# Substitutions in a minibinder against a DUF551 domain-containing protein

Target, a DUF551 domain-containing protein from Flavonifractor plautii: MSKWISVKERLPTSSAKYIACVRDRNDAKWTVCADWSCEMRSWFGEFGEIKNKVTHWMPLPDPPKEDMA

Starting minibinder, 92 residues: MRIRITPDLSDDGVYMVRAPEGLLVAVKVERRRLFVIVKDEDGNPAEAEYDNVDELIRRGARLEISGKIIVDVVDVKREGDDVDIEFEIRPA

The site comprised two stretches of the target, from D24 to W30 and the loop from E46 to N52. Binder strand 2 paired with that loop through backbone hydrogen bonds from V14 to target E49 and K51. Binder strands 3 and 4 met target F47, while strand 1 and the following loop lay against target R25.

All structures and changes in binding were computed, and none was confirmed by measurement. Each trial made substitutions in the best design so far and was compared with it.

## Strand 2 and the preceding loop

Trial 1 made D12L in a binder loop, where the aspartate had formed a backbone hydrogen bond with target K51. With D12L, the binder was expected to bind far less tightly, and the substitution was dropped. The variant could not be placed reliably on the target. Aspartate often supports turns, so leucine may have disturbed the loop leading into strand 2.

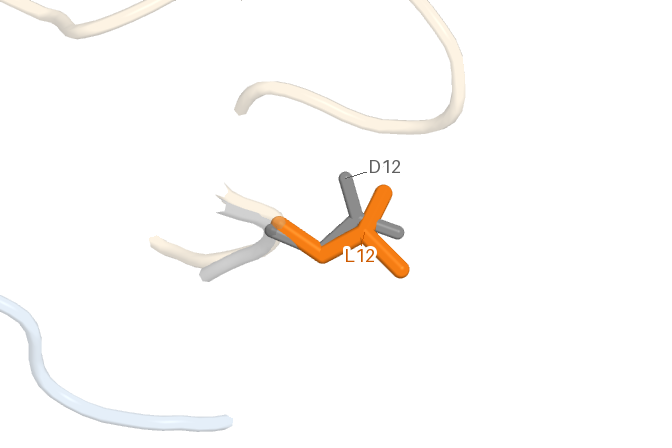
D12L is shown with the old side chain in gray and the new one in orange; target residues, blue in the close-ups, were too distant to be drawn. These views use one predicted model apiece and draw its polar contacts as dashes; a bond that most other predictions lack is treated as absent in the text.

Trial 2 combined D11G+Y15E+R18E+I37K. Loop residue D11 had formed a salt bridge with target K51, Y15 and R18 on strand 2 had rested against target K51 and W30 respectively, and I37 on strand 4 had contacted target F47. The combination was predicted to destabilize the complex greatly and was discarded. No dependable binding geometry emerged. Changing so much of the interface probably removed too much support, but no single substitution could be blamed.

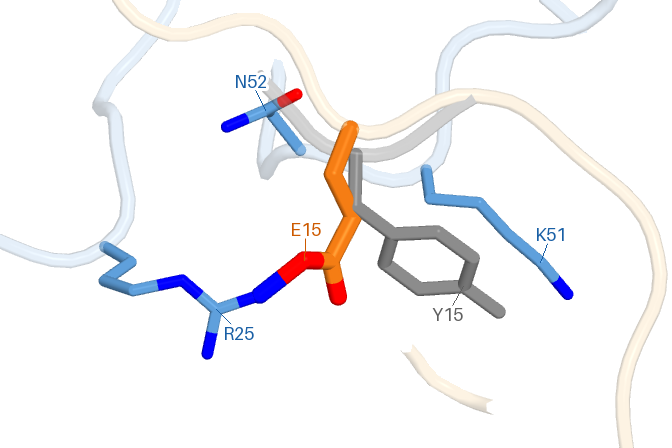
Y15E is shown with target R25, K51 and N52.

Trial 3 introduced V17R on strand 2, where valine had lain against target D24. V17R was expected to lower affinity and was not kept. The arginine formed a salt bridge with target D24, but that pairing apparently did not repay the cost of confining a long, charged side chain.

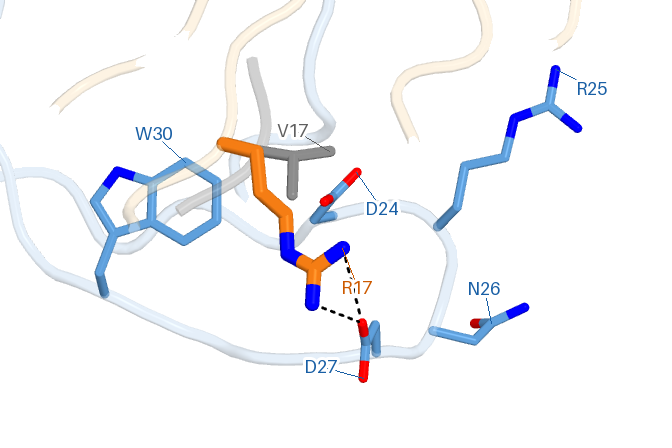
V17R is shown with target D24, R25, N26, D27 and W30.

Trial 4 made V17A, replacing the same valine beside target D24. Computationally, this binder bound favorably compared with the starting design, and V17A was carried forward. Alanine still touched target D24. Binder R4 gained a backbone hydrogen bond with target N26, binder V14 shifted from target I50 to G48, and binder D12 lost its bond with target K51. A smaller side chain may have let the strand settle more comfortably.

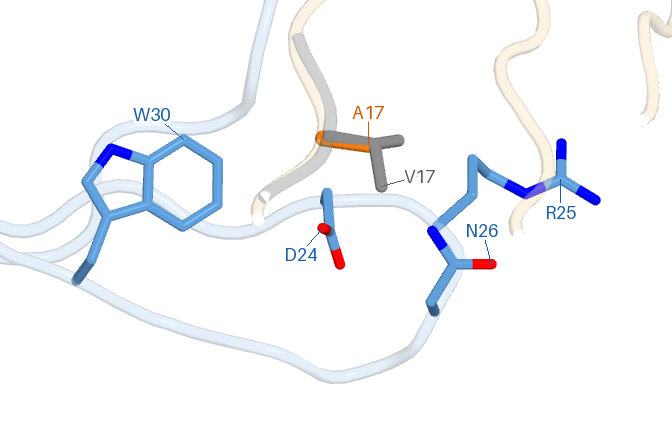
V17A is shown with target D24, R25, N26 and W30.

## The contacts around target R25 and F47

Trial 5 combined R4S+K28R+V73A+E79D. R4 on strand 1 had sat near the like charge of target R25 and bonded to target N26, while K28 on strand 3 had hydrogen-bonded to the backbone of target F47. V73 and E79 on strand 7 had no lasting target contact. With these substitutions, the binder was expected to bind about as tightly, and they were not retained. S4 hydrogen-bonded to target R25 and N26, and R28 lay against target F47 without the former bond. The effects may have been individually small or may have cancelled.

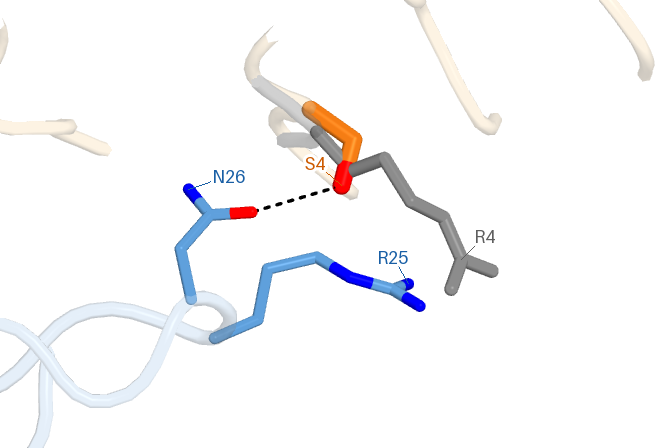
R4S is shown with target R25 and N26.

Trial 6 made L24S on strand 3, where leucine had only grazed target W30 and F47. The predicted outcome was a much less stable complex, so leucine stayed. Serine contacted target F47, but binder M16 moved from target W30 to V32, and binder R4 and A17 lost contacts with target N26 and D24 respectively. Leucine probably helped organize the binding face despite its slight direct contact.

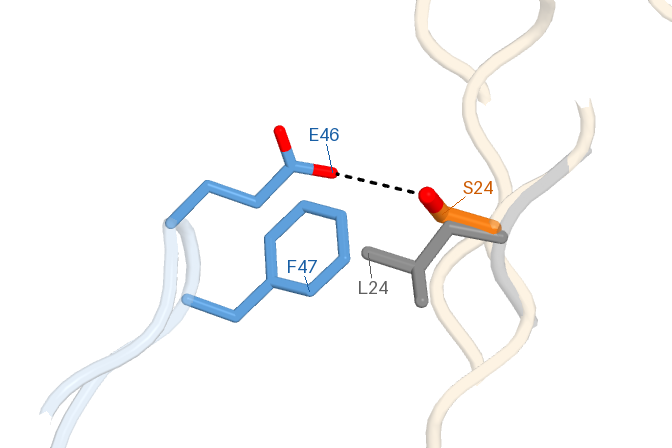
L24S is shown with target E46 and F47, with the old binder laid onto the new pose.

Trial 7 introduced T6S at a loop position that had rested against target R25. T6S was expected to lower affinity and was dropped. Serine made no persistent target contact. Binder D12 regained its bond with target K51, but binder R4, D11 and V14 each lost contacts. The threonine methyl group had probably helped hold the loop against target R25.

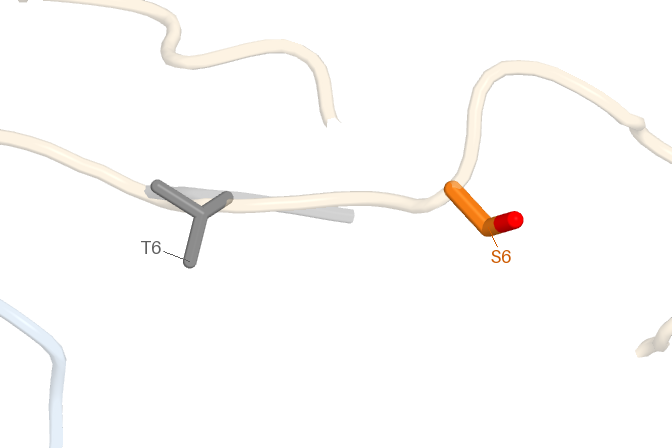
T6S is shown with the old binder laid onto the new pose and no target residue near enough to be drawn.

## The contacts around target W30, K51 and N52

Trial 8 made M16W on strand 2, where methionine had contacted target W30, I50 and N52. Computationally, the binder carrying M16W bound more favorably and became the best design so far. Tryptophan touched target W30, F47 and N52 and kept the backbone hydrogen bond with N52. Binder R18 and K39 gained packing against target A28 and F47 respectively, while the contacts of binder R4 with target N26 and binder A17 with target D24 lapsed. The broad indole ring likely suited the space between the target's aromatic side chains.

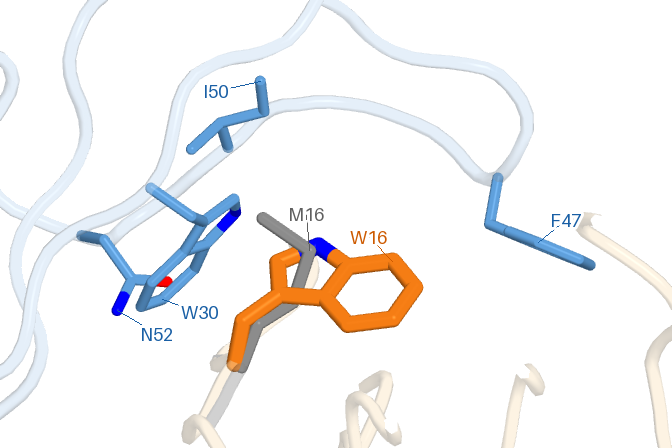
M16W is shown with target W30, F47, I50 and N52.

Trial 9 tested D12A at a loop aspartate that now only brushed target E49 and K51. With D12A, the binder was expected to bind far less tightly, and aspartate was retained. As with leucine, no reliable placement was found. Direct contacts did not explain the loss, which again suggested a role in shaping the loop.

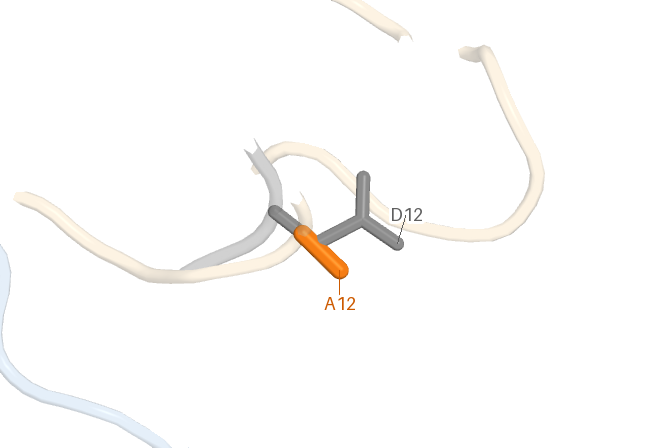
D12A is shown with no target residue near enough to be drawn.

## The sheet facing target E46 and F47

Trial 10 made K28T on strand 3, replacing the lysine that hydrogen-bonded to the backbone of target F47. K28T was predicted to destabilize the complex greatly and was discarded. Threonine scarcely reached target F47, although binder R4 and A17 recovered their contacts with target N26 and D24. Arginine had been tolerated among the substitutions of trial 5 without that hydrogen bond, so length or positive charge may have mattered more than the bond itself.

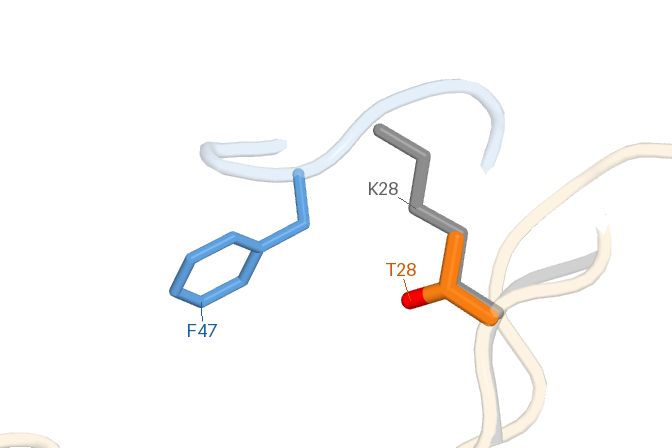
K28T is shown with target F47.

Trial 11 introduced I37M on strand 4, where isoleucine had pressed against target F47. I37M was expected to lower affinity and was not kept. Methionine still touched that ring, but binder K39 no longer did. The stiffer, branched isoleucine may have offered a better-defined surface.

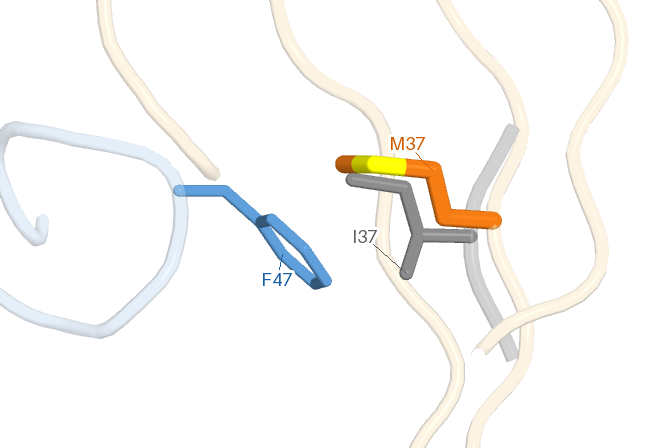
I37M is shown with target F47.

Trial 12 made L24E at the strand 3 leucine, which by now lay against target W30. Computationally, this binder bound much less favorably than the best design so far and was set aside. Glutamate made no sustained target contact, and binder R18 lost its packing against target A28. Together with L24S, this suggested that the position needed a hydrophobic side chain.

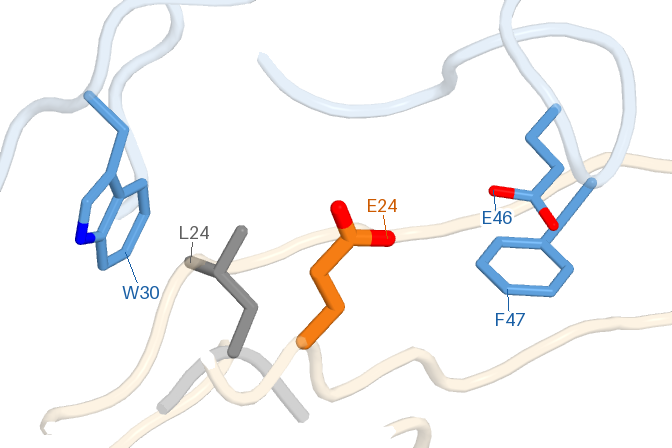
L24E is shown with target W30, E46 and F47.

Trial 13 combined I3V+T6K+K39Q+E47I. I3 on strand 1 had no lasting target contact, and loop residue T6 had touched target R25. K39 on strand 4 had formed a salt bridge with target E46 and contacted target F47, which binder E47 on strand 5 had hardly reached. With these substitutions, the binder was expected to bind more tightly, and all were carried forward.

V3 stayed out of contact, K6 lay against target R25 despite their like charges, and Q39 hydrogen-bonded to target E46. Binder I47, K28 and P45 now all packed against target F47. A more complete nonpolar enclosure of that ring was a plausible cause, although no substitution was isolated as responsible.

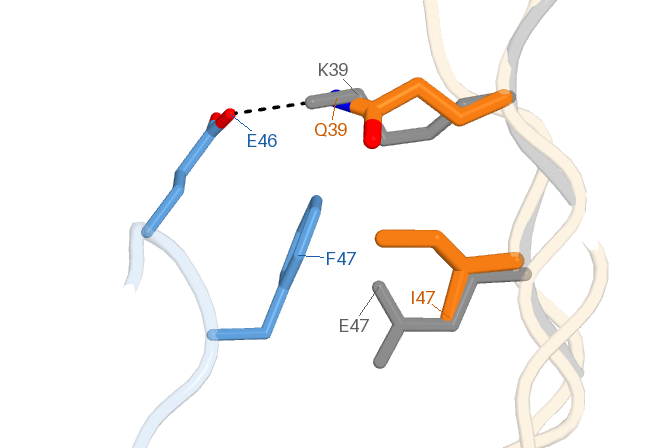
K39Q+E47I is shown with target E46 and F47.

## Strand 2 and the loop beside target R25

Trial 14 made A17S on strand 2, where alanine had only marginal contact with target D24 and W30. A17S was predicted to leave the stability of the complex essentially unchanged, and alanine stayed. Serine added a hydrogen bond to target D24, which may merely have replaced bonds to water. Its tolerance fitted a preference for small residues here.

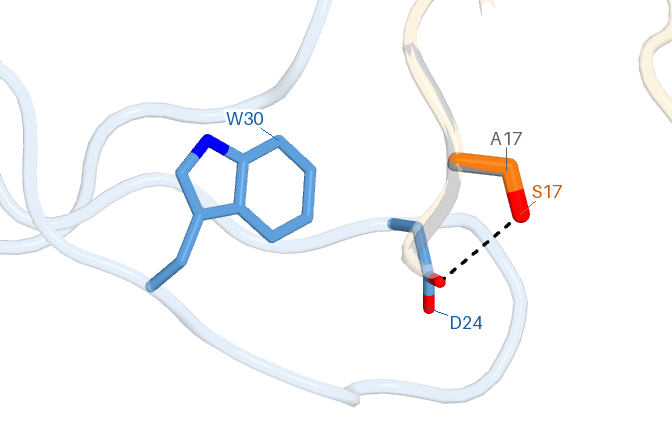
A17S is shown with target D24 and W30.

Trial 15 combined K6T+V14T+W16R+E30K. Loop residue K6 had touched target R25. On strand 2, V14 had contacted target F47 and G48, and W16 had contacted target W30, F47 and N52. E30 on strand 3 had no persistent target contact. The combination was expected to lower affinity sharply and was dropped.

T6 still touched target R25, and K30 remained out of contact. T14 and R16 kept their backbone hydrogen bonds but lost their packing, with T14 instead bonding to the backbone of target F47. Among other shifts, binder L24 moved from target W30 to F47, and binder R18 lost target D24 and A28. Polar groups in the aromatic patch were the likely problem, though their effects were not separated.

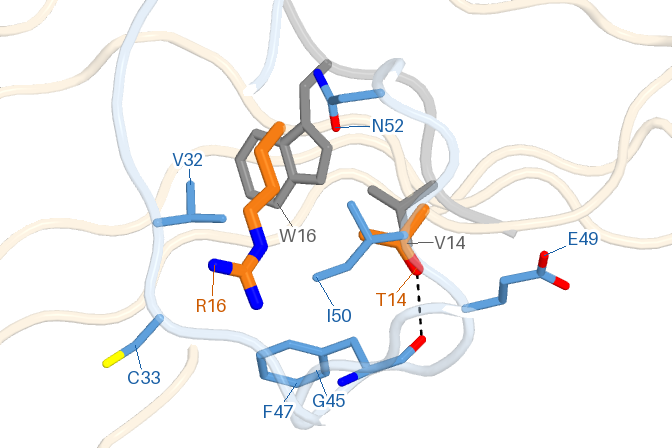
V14T+W16R is shown with target V32, C33, G45, F47, E49, I50 and N52.

Trial 16 tested W16T alone, replacing the indole that lay among target W30, F47 and N52. Computationally, the binder carrying W16T bound far less favorably, and tryptophan was retained. Threonine kept contact with target W30 and the backbone bond with target N52, but neither it nor binder I47 packed against target F47. It was probably too small to span the aromatic patch.

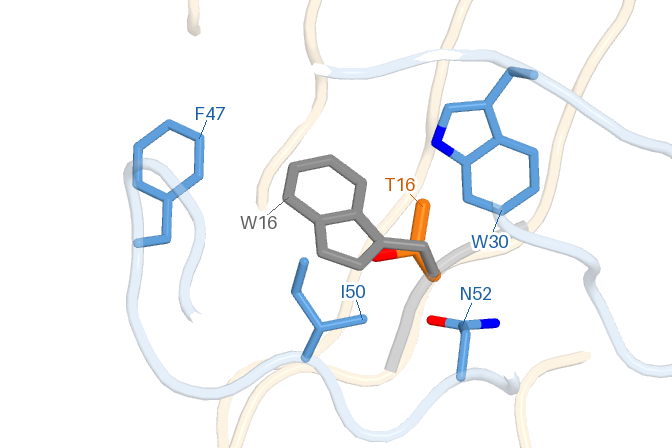
W16T is shown with target W30, F47, I50 and N52.

Trial 17 made R18Q on strand 2, where arginine had formed a backbone hydrogen bond with target D24 and lain against target A28 and W30. With R18Q, the binder was expected to bind less tightly, so arginine stayed. Glutamine preserved these contacts and binder A17 gained one with target D24, leaving the loss unexplained by contacts. The positive charge may have favored the ring of target W30 or nearby acidic residues.

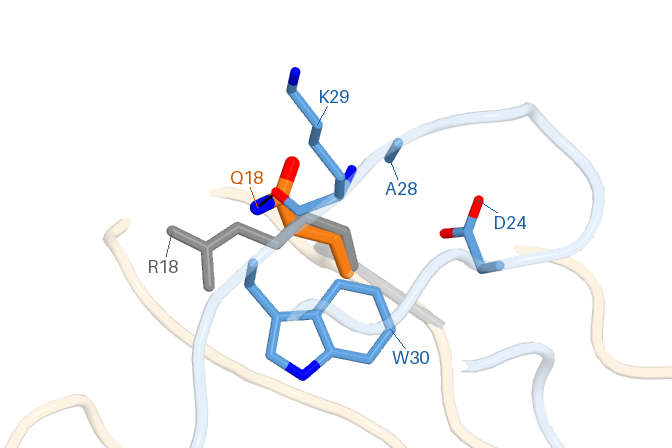
R18Q is shown with target D24, A28, K29 and W30.

Trial 18 introduced V14L on strand 2, where valine had touched target F47 and G48 while its backbone paired with target E49 and K51. The predicted outcome was a strongly destabilized complex, and V14L was discarded. No trustworthy bound arrangement was obtained. Leucine, longer and less inclined to form strands, may have disrupted the backbone pairing.

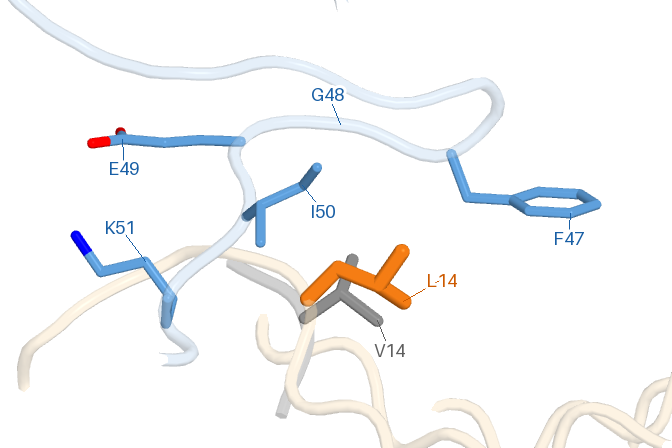
V14L is shown with target F47, G48, E49, I50 and K51.

Trial 19 made K6V, replacing the loop lysine that lay against the similarly charged target R25. K6V was expected to leave affinity about intact and was not adopted. Valine kept the packing without the like charge. Since threonine, lysine and valine all reached target R25 and serine did not, contact appeared to matter more than charge.

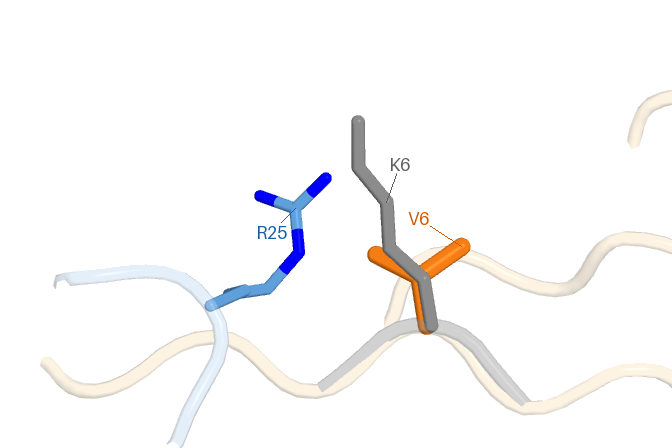
K6V is shown with target R25.

## The complete interface

The best design overall came from trial 13 and carried I3V+T6K+M16W+V17A+K39Q+E47I. It was predicted to bind far more tightly than the starting design, with a confidently modelled interface.

Final sequence: MRVRIKPDLSDDGVYWARAPEGLLVAVKVERRRLFVIVQDEDGNPAIAEYDNVDELIRRGARLEISGKIIVDVVDVKREGDDVDIEFEIRPA

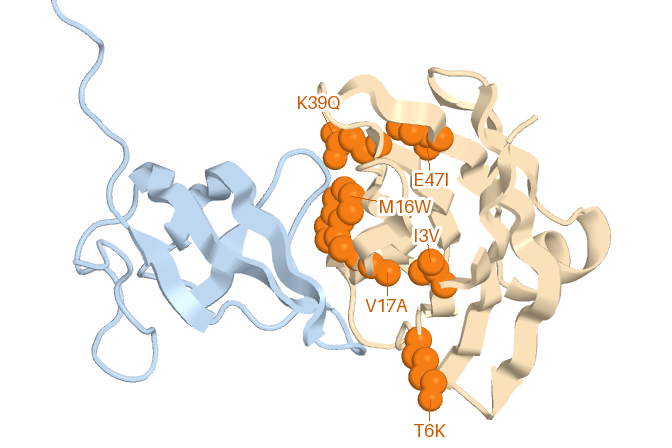
The whole final complex is shown with the target in pale blue, the binder in pale orange and the side chains that differ from the start as orange spheres.

The predictions favored a binder that paired a strand with the backbone of target E49 and K51 and covered target W30 and F47 with well-fitted nonpolar side chains. On binder strand 2, this meant a compact valine at 14, a large aromatic residue at 16, a small residue at 17 and arginine at 18. Across the binder sheet, they favored leucine at 24, a long basic side chain at 28 and isoleucine at 37, with Q39 and I47 supported only as part of a group. In the binder loop, they favored aspartate at 12 and a side chain at 6 large enough to reach target R25.

The predictions disfavored replacing binder D12 with a nonpolar residue, lengthening V14, shortening K28, or placing polar residues at binder positions 16 and 24. An added salt bridge or hydrogen bond from position 17 to target D24 brought no predicted gain, so close fit around the target's aromatic residues appeared to be the better guide.